# Side-chain swaps in a minibinder against Schistosoma heme-binding protein 2

Target, Schistosoma heme-binding protein 2: MSIETAPYTVSKAWTQEKVELREYNSLRWVCAMSHESSMDKASKECFWKLFRYIGGKNAQKVKVPMTAPVTIESKPDNQSVMKRCFTMGFYIPEAFQSNPPAPTEDGVFIETRPAMKVYCCALNSA

Starting binder: QRPPLDATFTLEVTPDGVTAALELTPAGQEEADRDPERIIEAFTRQMAENPDRIRAVRSADELEALLR

Co-folded model of the target and the binder:
């Protein structure tokens, strides 16, 4: 495997259902946010912001290796905001975890995600 | 008809494909501990209720760029 993947341990698995419980430590991610109503446009906008960031559009002008997974979250407007918030995240590789380069493009930010337990289900590749 | 598990649903894209991920709140975890089938139900419900989100990710240029 040539791409660095956000580290986790598997504490439980349901093999027939293709579900596993993953445990992540607290890790830093570089994220981009979009308020585009079209999911296709929002995902494209966010991806290219993050791709530019790892290509050198950051305060240190350094390249950051591409990692996996790319996380995608769309939050409904359920309280006071009239728009959906689309957020995409790239895992910051271990070598950059302690001091990730600061983003310079608007709408790109570093997020420290807490330690978490996540149930994961692989979807068919179709 | 019972309420959905208290959880956040995300998608994870890798070179191998797309993975659905559920992060349970403490209340959601307590319910899942009592009835583990609620976890499978939650994935099924999210797939049924969010087909546009899943379709957009599967068809997006971003997956192709990640796999390059």
């Amino acid at each position: 495997m040539s791409i660095e993947t956000a580290p986790y341990t598997v504490s439980k698995a349901w093999t027939q259902e293709k579900v596993e419980l993953r445990e992540y430590n607290s890790l830093r991610w570089v994220c981009a946010m979009s308020h585009e109503s079209s999911m296709d446009k929002a995902s494209k906008e966010c991806f290219w912001k993050l791709f530019r960031y790892i290509g050198g559009k950051n305060a240190q002008k350094v390249k950051v290796p591409m990692t996996a997974p790319v996380t995608i979250e769309s939050k409904p407007d359920n309280q006071s905001v009239m728009k959906r918030c689309f957020t995409m995240g790239f895992y910051i590789p271990e070598a950059f975890q302690s001091n990730p380069p600061a983003p310079t493009e608007d709408g790109v930010f570093i997020e420290t995600r807490p330690a978490m337990k996540v149930y994961c289900c692989a979807l068919n590749s179709a | 008809q019972r309420p959905p598990l208290d959880a956040t649903f995300t998608l994870e894209v890798t070179p191998d494909g797309v993975t659905a991920a559920l992060e349970l709140t403490p209340a959601g975890q307590e319910e899942a501990d009592r009835d583990p089938e609620r976890i499978i139900e939650a994935f099924t419900r999210q797939m049924a209720e969010n087909p546009d989100r899943i379709r957009a990710v599967r068809s997006a240029d971003e997956l192709e760029a990640l796999l390059r």

No experiments stand behind these structures or binding outcomes; all are predictions.

## Design 1: R53F+L63N

The modelled interface after R53F+L63N was plausibly more stable. In binder helix 3, R53 had touched target M39 while sitting near the like-charged target R84; F53 met target L123 instead. In helix 4, N63 gained a hydrogen bond to target S43. Either reduced repulsion or the new contacts could have helped, and this design became the baseline.

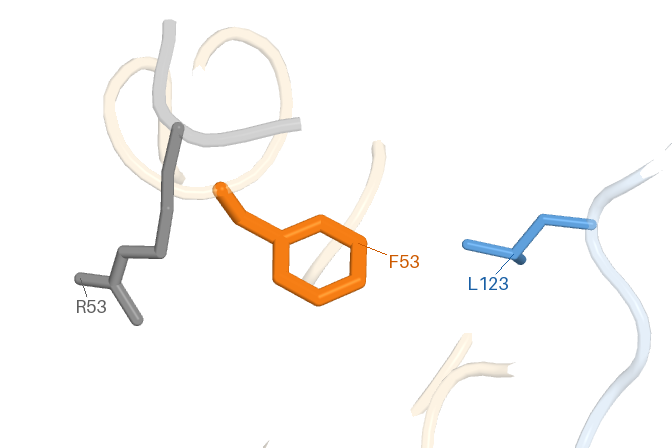
R53F beside target L123, with the old binder laid onto the new pose, the old side chain gray, the new orange and the target blue. Throughout, dashed lines are the polar contacts of just the one model drawn; a bond that most other predictions lack is treated as absent in the text.

## Design 2: I39E+A56V

The way I see it, I39E+A56V was a large loss for predicted binding. Binder I39, in helix 2, had rested against target Y119, while A56 grazed target M39. No reliable complex emerged, so the cost of placing a charge against that ring is only an inference. The baseline stayed.

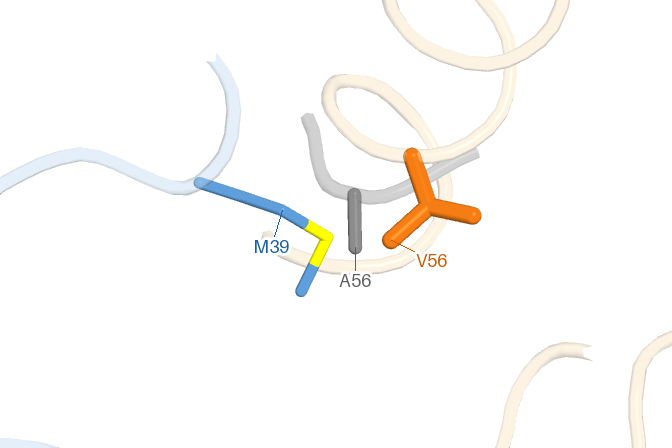
A56V with target M39.

## Design 3: T14M+D52E+F53R

With T14M+D52E+F53R introduced, predicted affinity fell. Binder loop residue 14 still touched target A68 and P69, and position 52 still had no steady partner. Restoring R53 gave up the contact with target L123, a possible cause, although no swap was tested alone. None was kept.

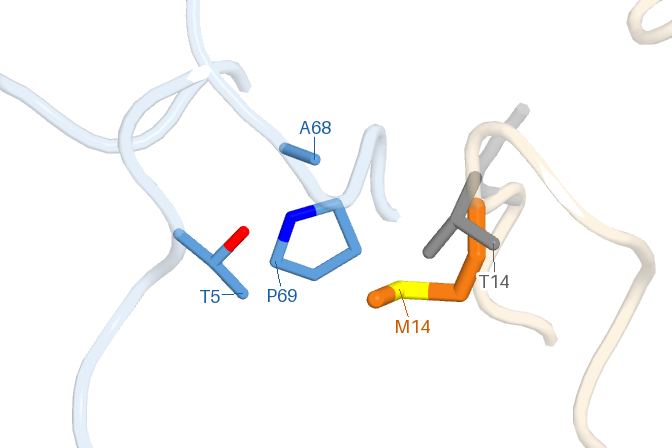
T14M with target T5, A68 and P69.

## Design 4: V13Y+I40N

After V13Y+I40N, the computed interface was plausibly less stable. In binder strand 1, Y13 kept the backbone bond to target V70 and added contact with target I72. In helix 2, polar N40 lost isoleucine's contact with target V19, and binder E12 also lost its hydrogen bond to target Y24. Both swaps were dropped.

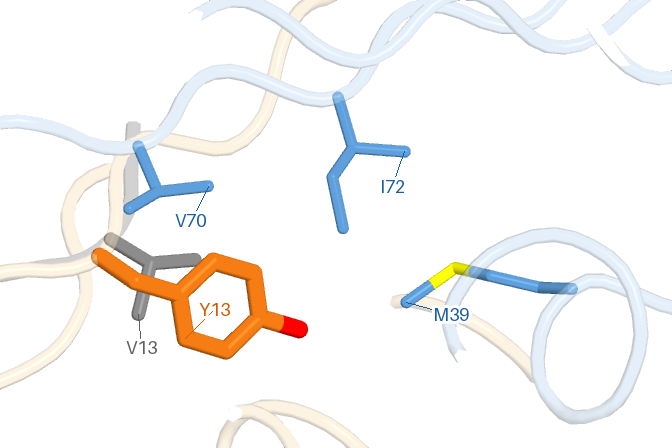
V13Y with target M39, V70 and I72.

## Design 5: Q29I+E62R

I read Q29I+E62R as a predicted loss for binding. In binder helix 1, isoleucine could not replace glutamine's hydrogen bond to target Y119. R62 removed a like-charge pairing with target D40 but found no steady partner, and binder I40 and F43 slipped off target V19. The baseline was unchanged.

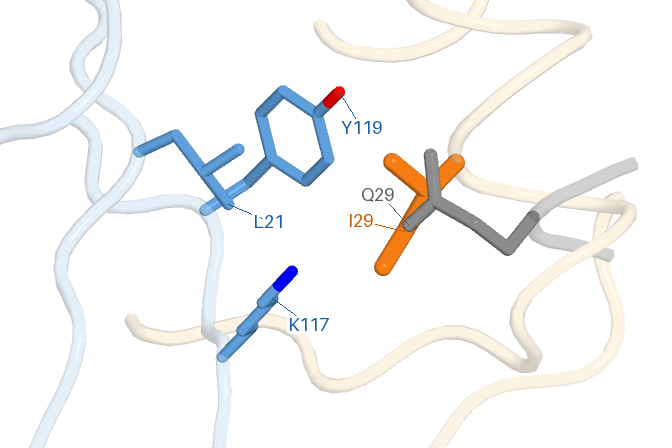
Q29I with target L21, K117 and Y119.

## Design 6: L11M+A21P+R55N

Expected affinity fell sharply with L11M+A21P+R55N. Binder L11 had paired its backbone with target I72, A21 lay lightly against target V118 to C120, and R55 had no lasting contact. Proline lacks an amide hydrogen and may have distorted strand 2, but the binder's placement was too uncertain to tell. All three were discarded.

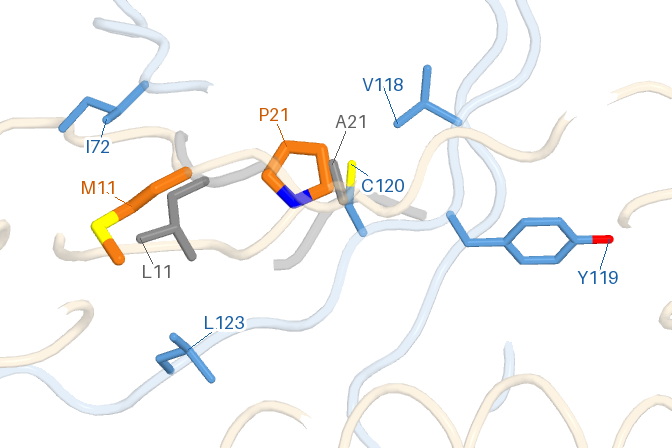
L11M+A21P with target I72, V118, Y119, C120 and L123.

## Design 7: F53R+N63F

The predicted interface after F53R+N63F was plausibly more stable. Binder F63 traded the hydrogen bond to target S43 for a hydrophobic cluster of target F47, V70, I72 and M88. Binder E62 now bonded to that serine, and R53 to the backbone of target I72. This new baseline differed from the start only by L63F, which credits phenylalanine with the net gain, probably because its ring reached a patch that leucine had not.

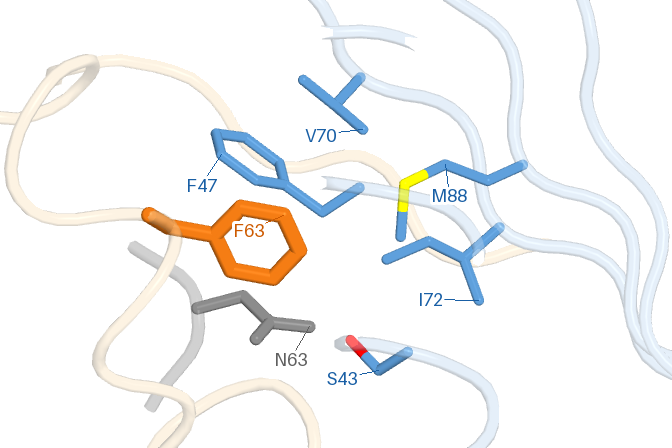
N63F with target S43, F47, V70, I72 and M88.

## Design 8: A21M+I40L+L66M

To my eye, A21M+I40L+L66M was a large loss for modelled binding. Binder M21 reached target Y24, V118 and C120, and the new methionine in helix 4 added target F47 and V70. Binder L40 lost target V19, and E62 lost its bond to the backbone of target K44. These mixed changes hardly explain so large a drop. The baseline stood.

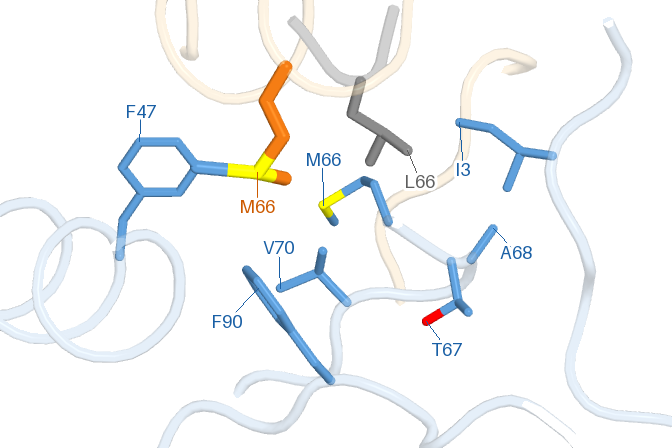
Binder L66M with target I3, F47, M66, T67, A68, V70 and F90.

## Design 9: D61E+E62N

With D61E+E62N introduced, computed affinity fell. Both original helix 4 acids had formed salt bridges with target K44, and E62 also hydrogen-bonded to target S43 and lay against target F47 and W48. Neither replacement held a steady contact, suggesting that length mattered alongside charge. Neither was kept.

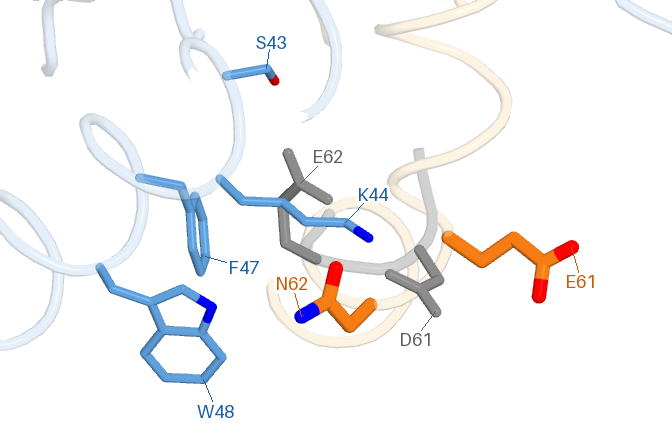
D61E+E62N with target S43, K44, F47 and W48.

## Design 10: T19I+A56L+V57I

The modelled interface after T19I+A56L+V57I was plausibly far less stable. Binder T19, in strand 2, had touched target C120; in helix 3, A56 skimmed target M39 and D40, and V57 met target I72. Three larger side chains may have crowded the interface, though no dependable structure showed this. The baseline remained.

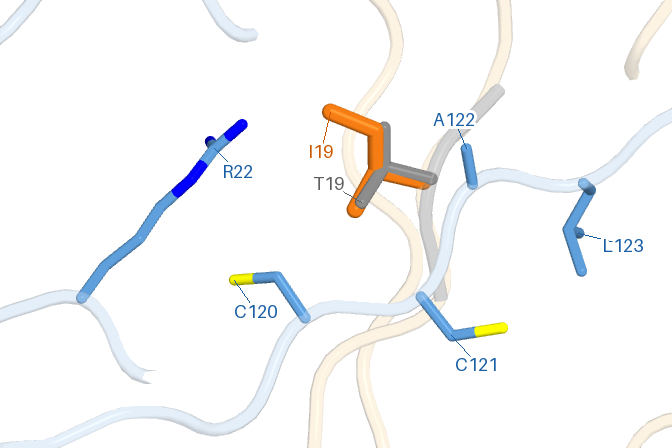
T19I with target R22, C120, C121, A122 and L123.

## Design 11: L11R+A60R+E62K

As I see it, L11R+A60R+E62K was a heavy predicted loss. It put positive charges on the binder strand paired with target I72, in the loop near target S43, and opposite target K44. Repulsion from that lysine is plausible, but the complex could not be modelled with confidence. Nothing carried forward.

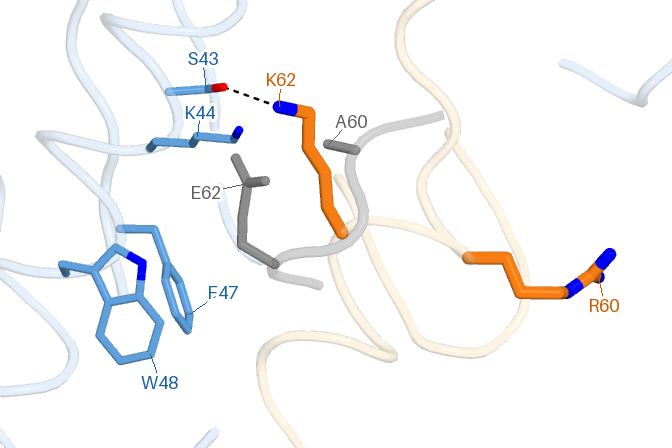
A60R+E62K with target S43, K44, F47 and W48.

## Design 12: E23W+E62D

Predicted affinity dropped steeply with E23W+E62D. In binder strand 2, W23 kept target M116 and V118 and added target Y24. Binder D62 retained its charge but touched only target F47, losing the bonds to target S43 and K44. Aspartate, one carbon shorter, may have lacked the reach. The pair was dropped.

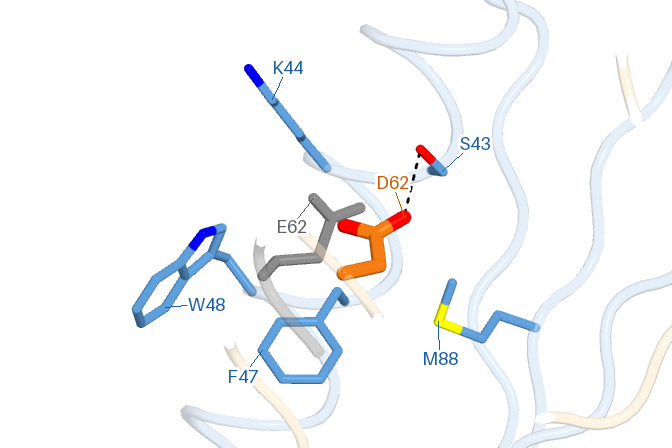
E62D with target S43, K44, F47, W48 and M88.

## Design 13: E12F+R58H

After E12F+R58H, the computed interface was plausibly much less stable. In binder strand 1, F12 lay against target Y24, P69 and T71 but forfeited the salt bridge to target R22. Binder position 58 stayed peripheral, while E62 lost its salt bridge to target K44. Extra packing apparently could not compensate, and the baseline held.

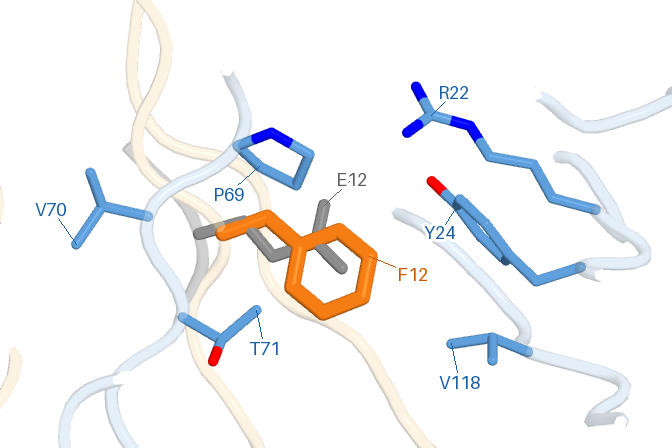
E12F with target R22, Y24, P69, V70, T71 and V118.

## Design 14: D16E+L22H

I count D16E+L22H as a loss for expected binding. Binder loop position 16 remained unengaged, and H22 preserved the backbone bond to target Y119. A more polar strand residue may have shifted its neighbours: binder Q29 lost its hydrogen bond to that tyrosine and I40 left target V19, despite new contacts with target K117. Neither swap was retained.

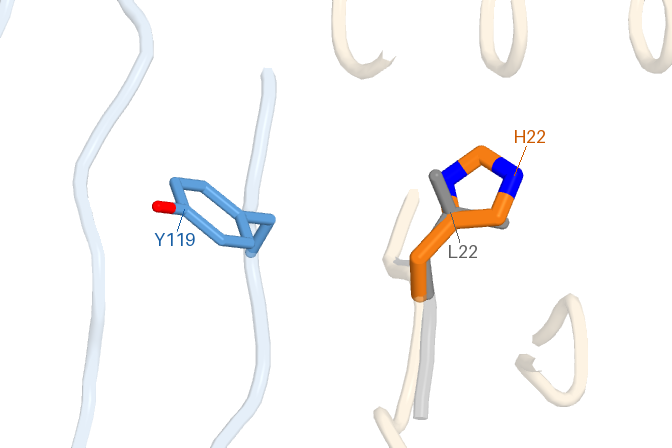
L22H with target Y119.

## Design 15: E12G+E23P

With E12G+E23P introduced, modelled affinity fell. Binder G12 had no side chain to pair with target R22, and P23 kept target V118 but lost target M116. Glycine and proline also tend to destabilize strands, which may have contributed. The baseline stayed.

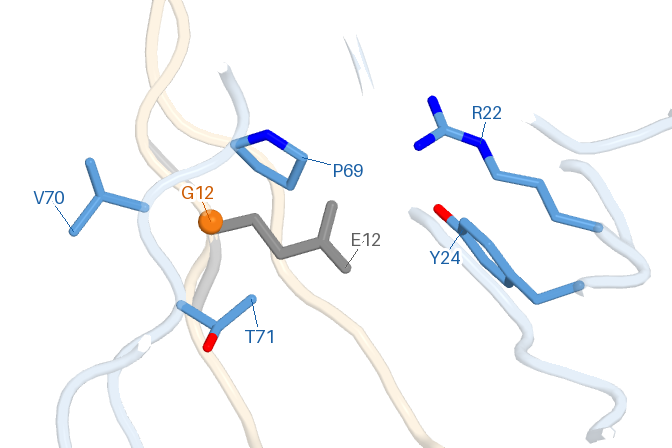
E12G with target R22, Y24, P69, V70 and T71.

## Design 16: T14S+Q29E+R58L

The predicted interface after T14S+Q29E+R58L was plausibly more stable. In binder helix 3, L58 settled against target N124, which arginine had only brushed. Binder E29 still touched target Y119 without the hydrogen bond, and S14 let go of target P69. Elsewhere, binder D33 gained a salt bridge to target K12, and E12 a hydrogen bond to target Y24. No single swap can take the credit; all three entered the baseline.

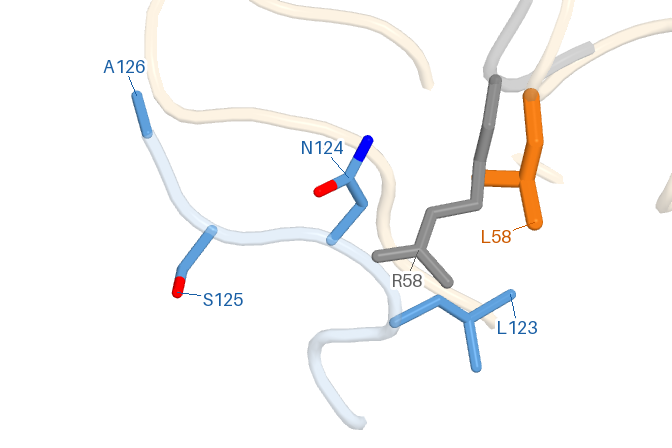
R58L with target L123, N124, S125 and A126.

## Design 17: L11A+V13I+E29L

In my reading, L11A+V13I+E29L was a large loss for computed binding. Binder L11 and V13 had made backbone bonds to target I72 and V70, and E29 had touched target Y119. Resizing the strand's side chains may have disturbed its seating, but no trustworthy arrangement emerged to confirm it. The swaps were discarded.

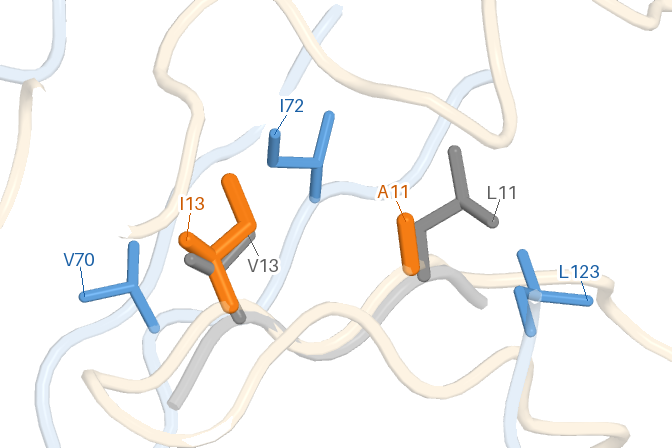
L11A+V13I with target V70, I72 and L123.

## Design 18: A20V+E62S

Expected affinity fell greatly with A20V+E62S. In binder strand 2, V20 kept alanine's contacts with target C121 and L123. Binder S62, short and uncharged, still touched target F47 but lost the bonds to target S43 and K44, a likely contributor. Contacts with target K12 and W14 also disappeared, and the baseline stood.

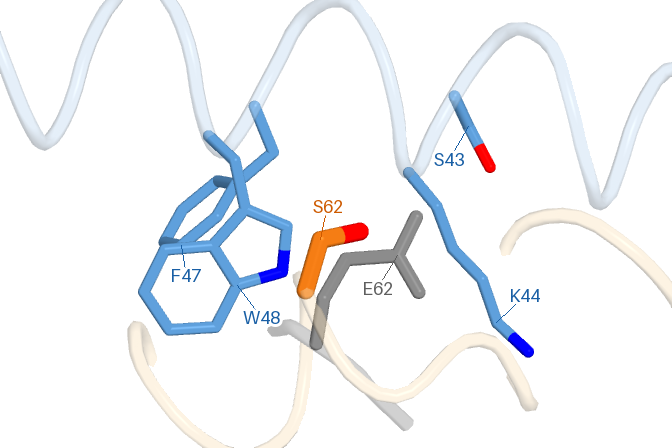
E62S with target S43, K44, F47 and W48.

## The outcome: T14S+Q29E+R58L+L63F

Design 16 was the best overall, with a confidently modelled interface and far better predicted binding than the start.

Final binder: QRPPLDATFTLEVSPDGVTAALELTPAGEEEADRDPERIIEAFTRQMAENPDRIRAVLSADEFEALLR

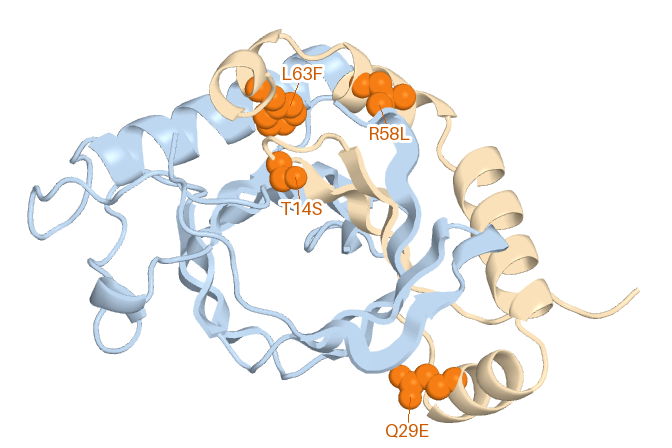
The whole final complex, with the target pale blue, the binder pale orange and side chains that differ from the start as orange spheres.

## What this target wants from a binder

The predictions favored two binder strands paired with the target's backbone: L11 and V13 with target I72 and V70, and V18, A20 and L22 along target Y119 to N124. Hydrophobic binder I39 and F43 together covered target W14, V19 and Y119 to C121. The clearest gain came from an aromatic ring at binder position 63, against target F47, V70 and M88.

They also favored glutamate at binder position 12, facing target R22 and Y24, and at position 62, facing target S43 and K44 with support from binder D61. Every design replacing either glutamate fared worse, though always alongside other swaps. Binder S14, E29 and L58 were favored as a group.

The same grouped evidence argued against proline or glycine in the binder's strands, charge at positions 11 and 39, extra bulk at 56, and replacing I40. Added hydrophobic contacts did not raise predicted affinity in designs that also lost the salt bridges to target R22 or K44.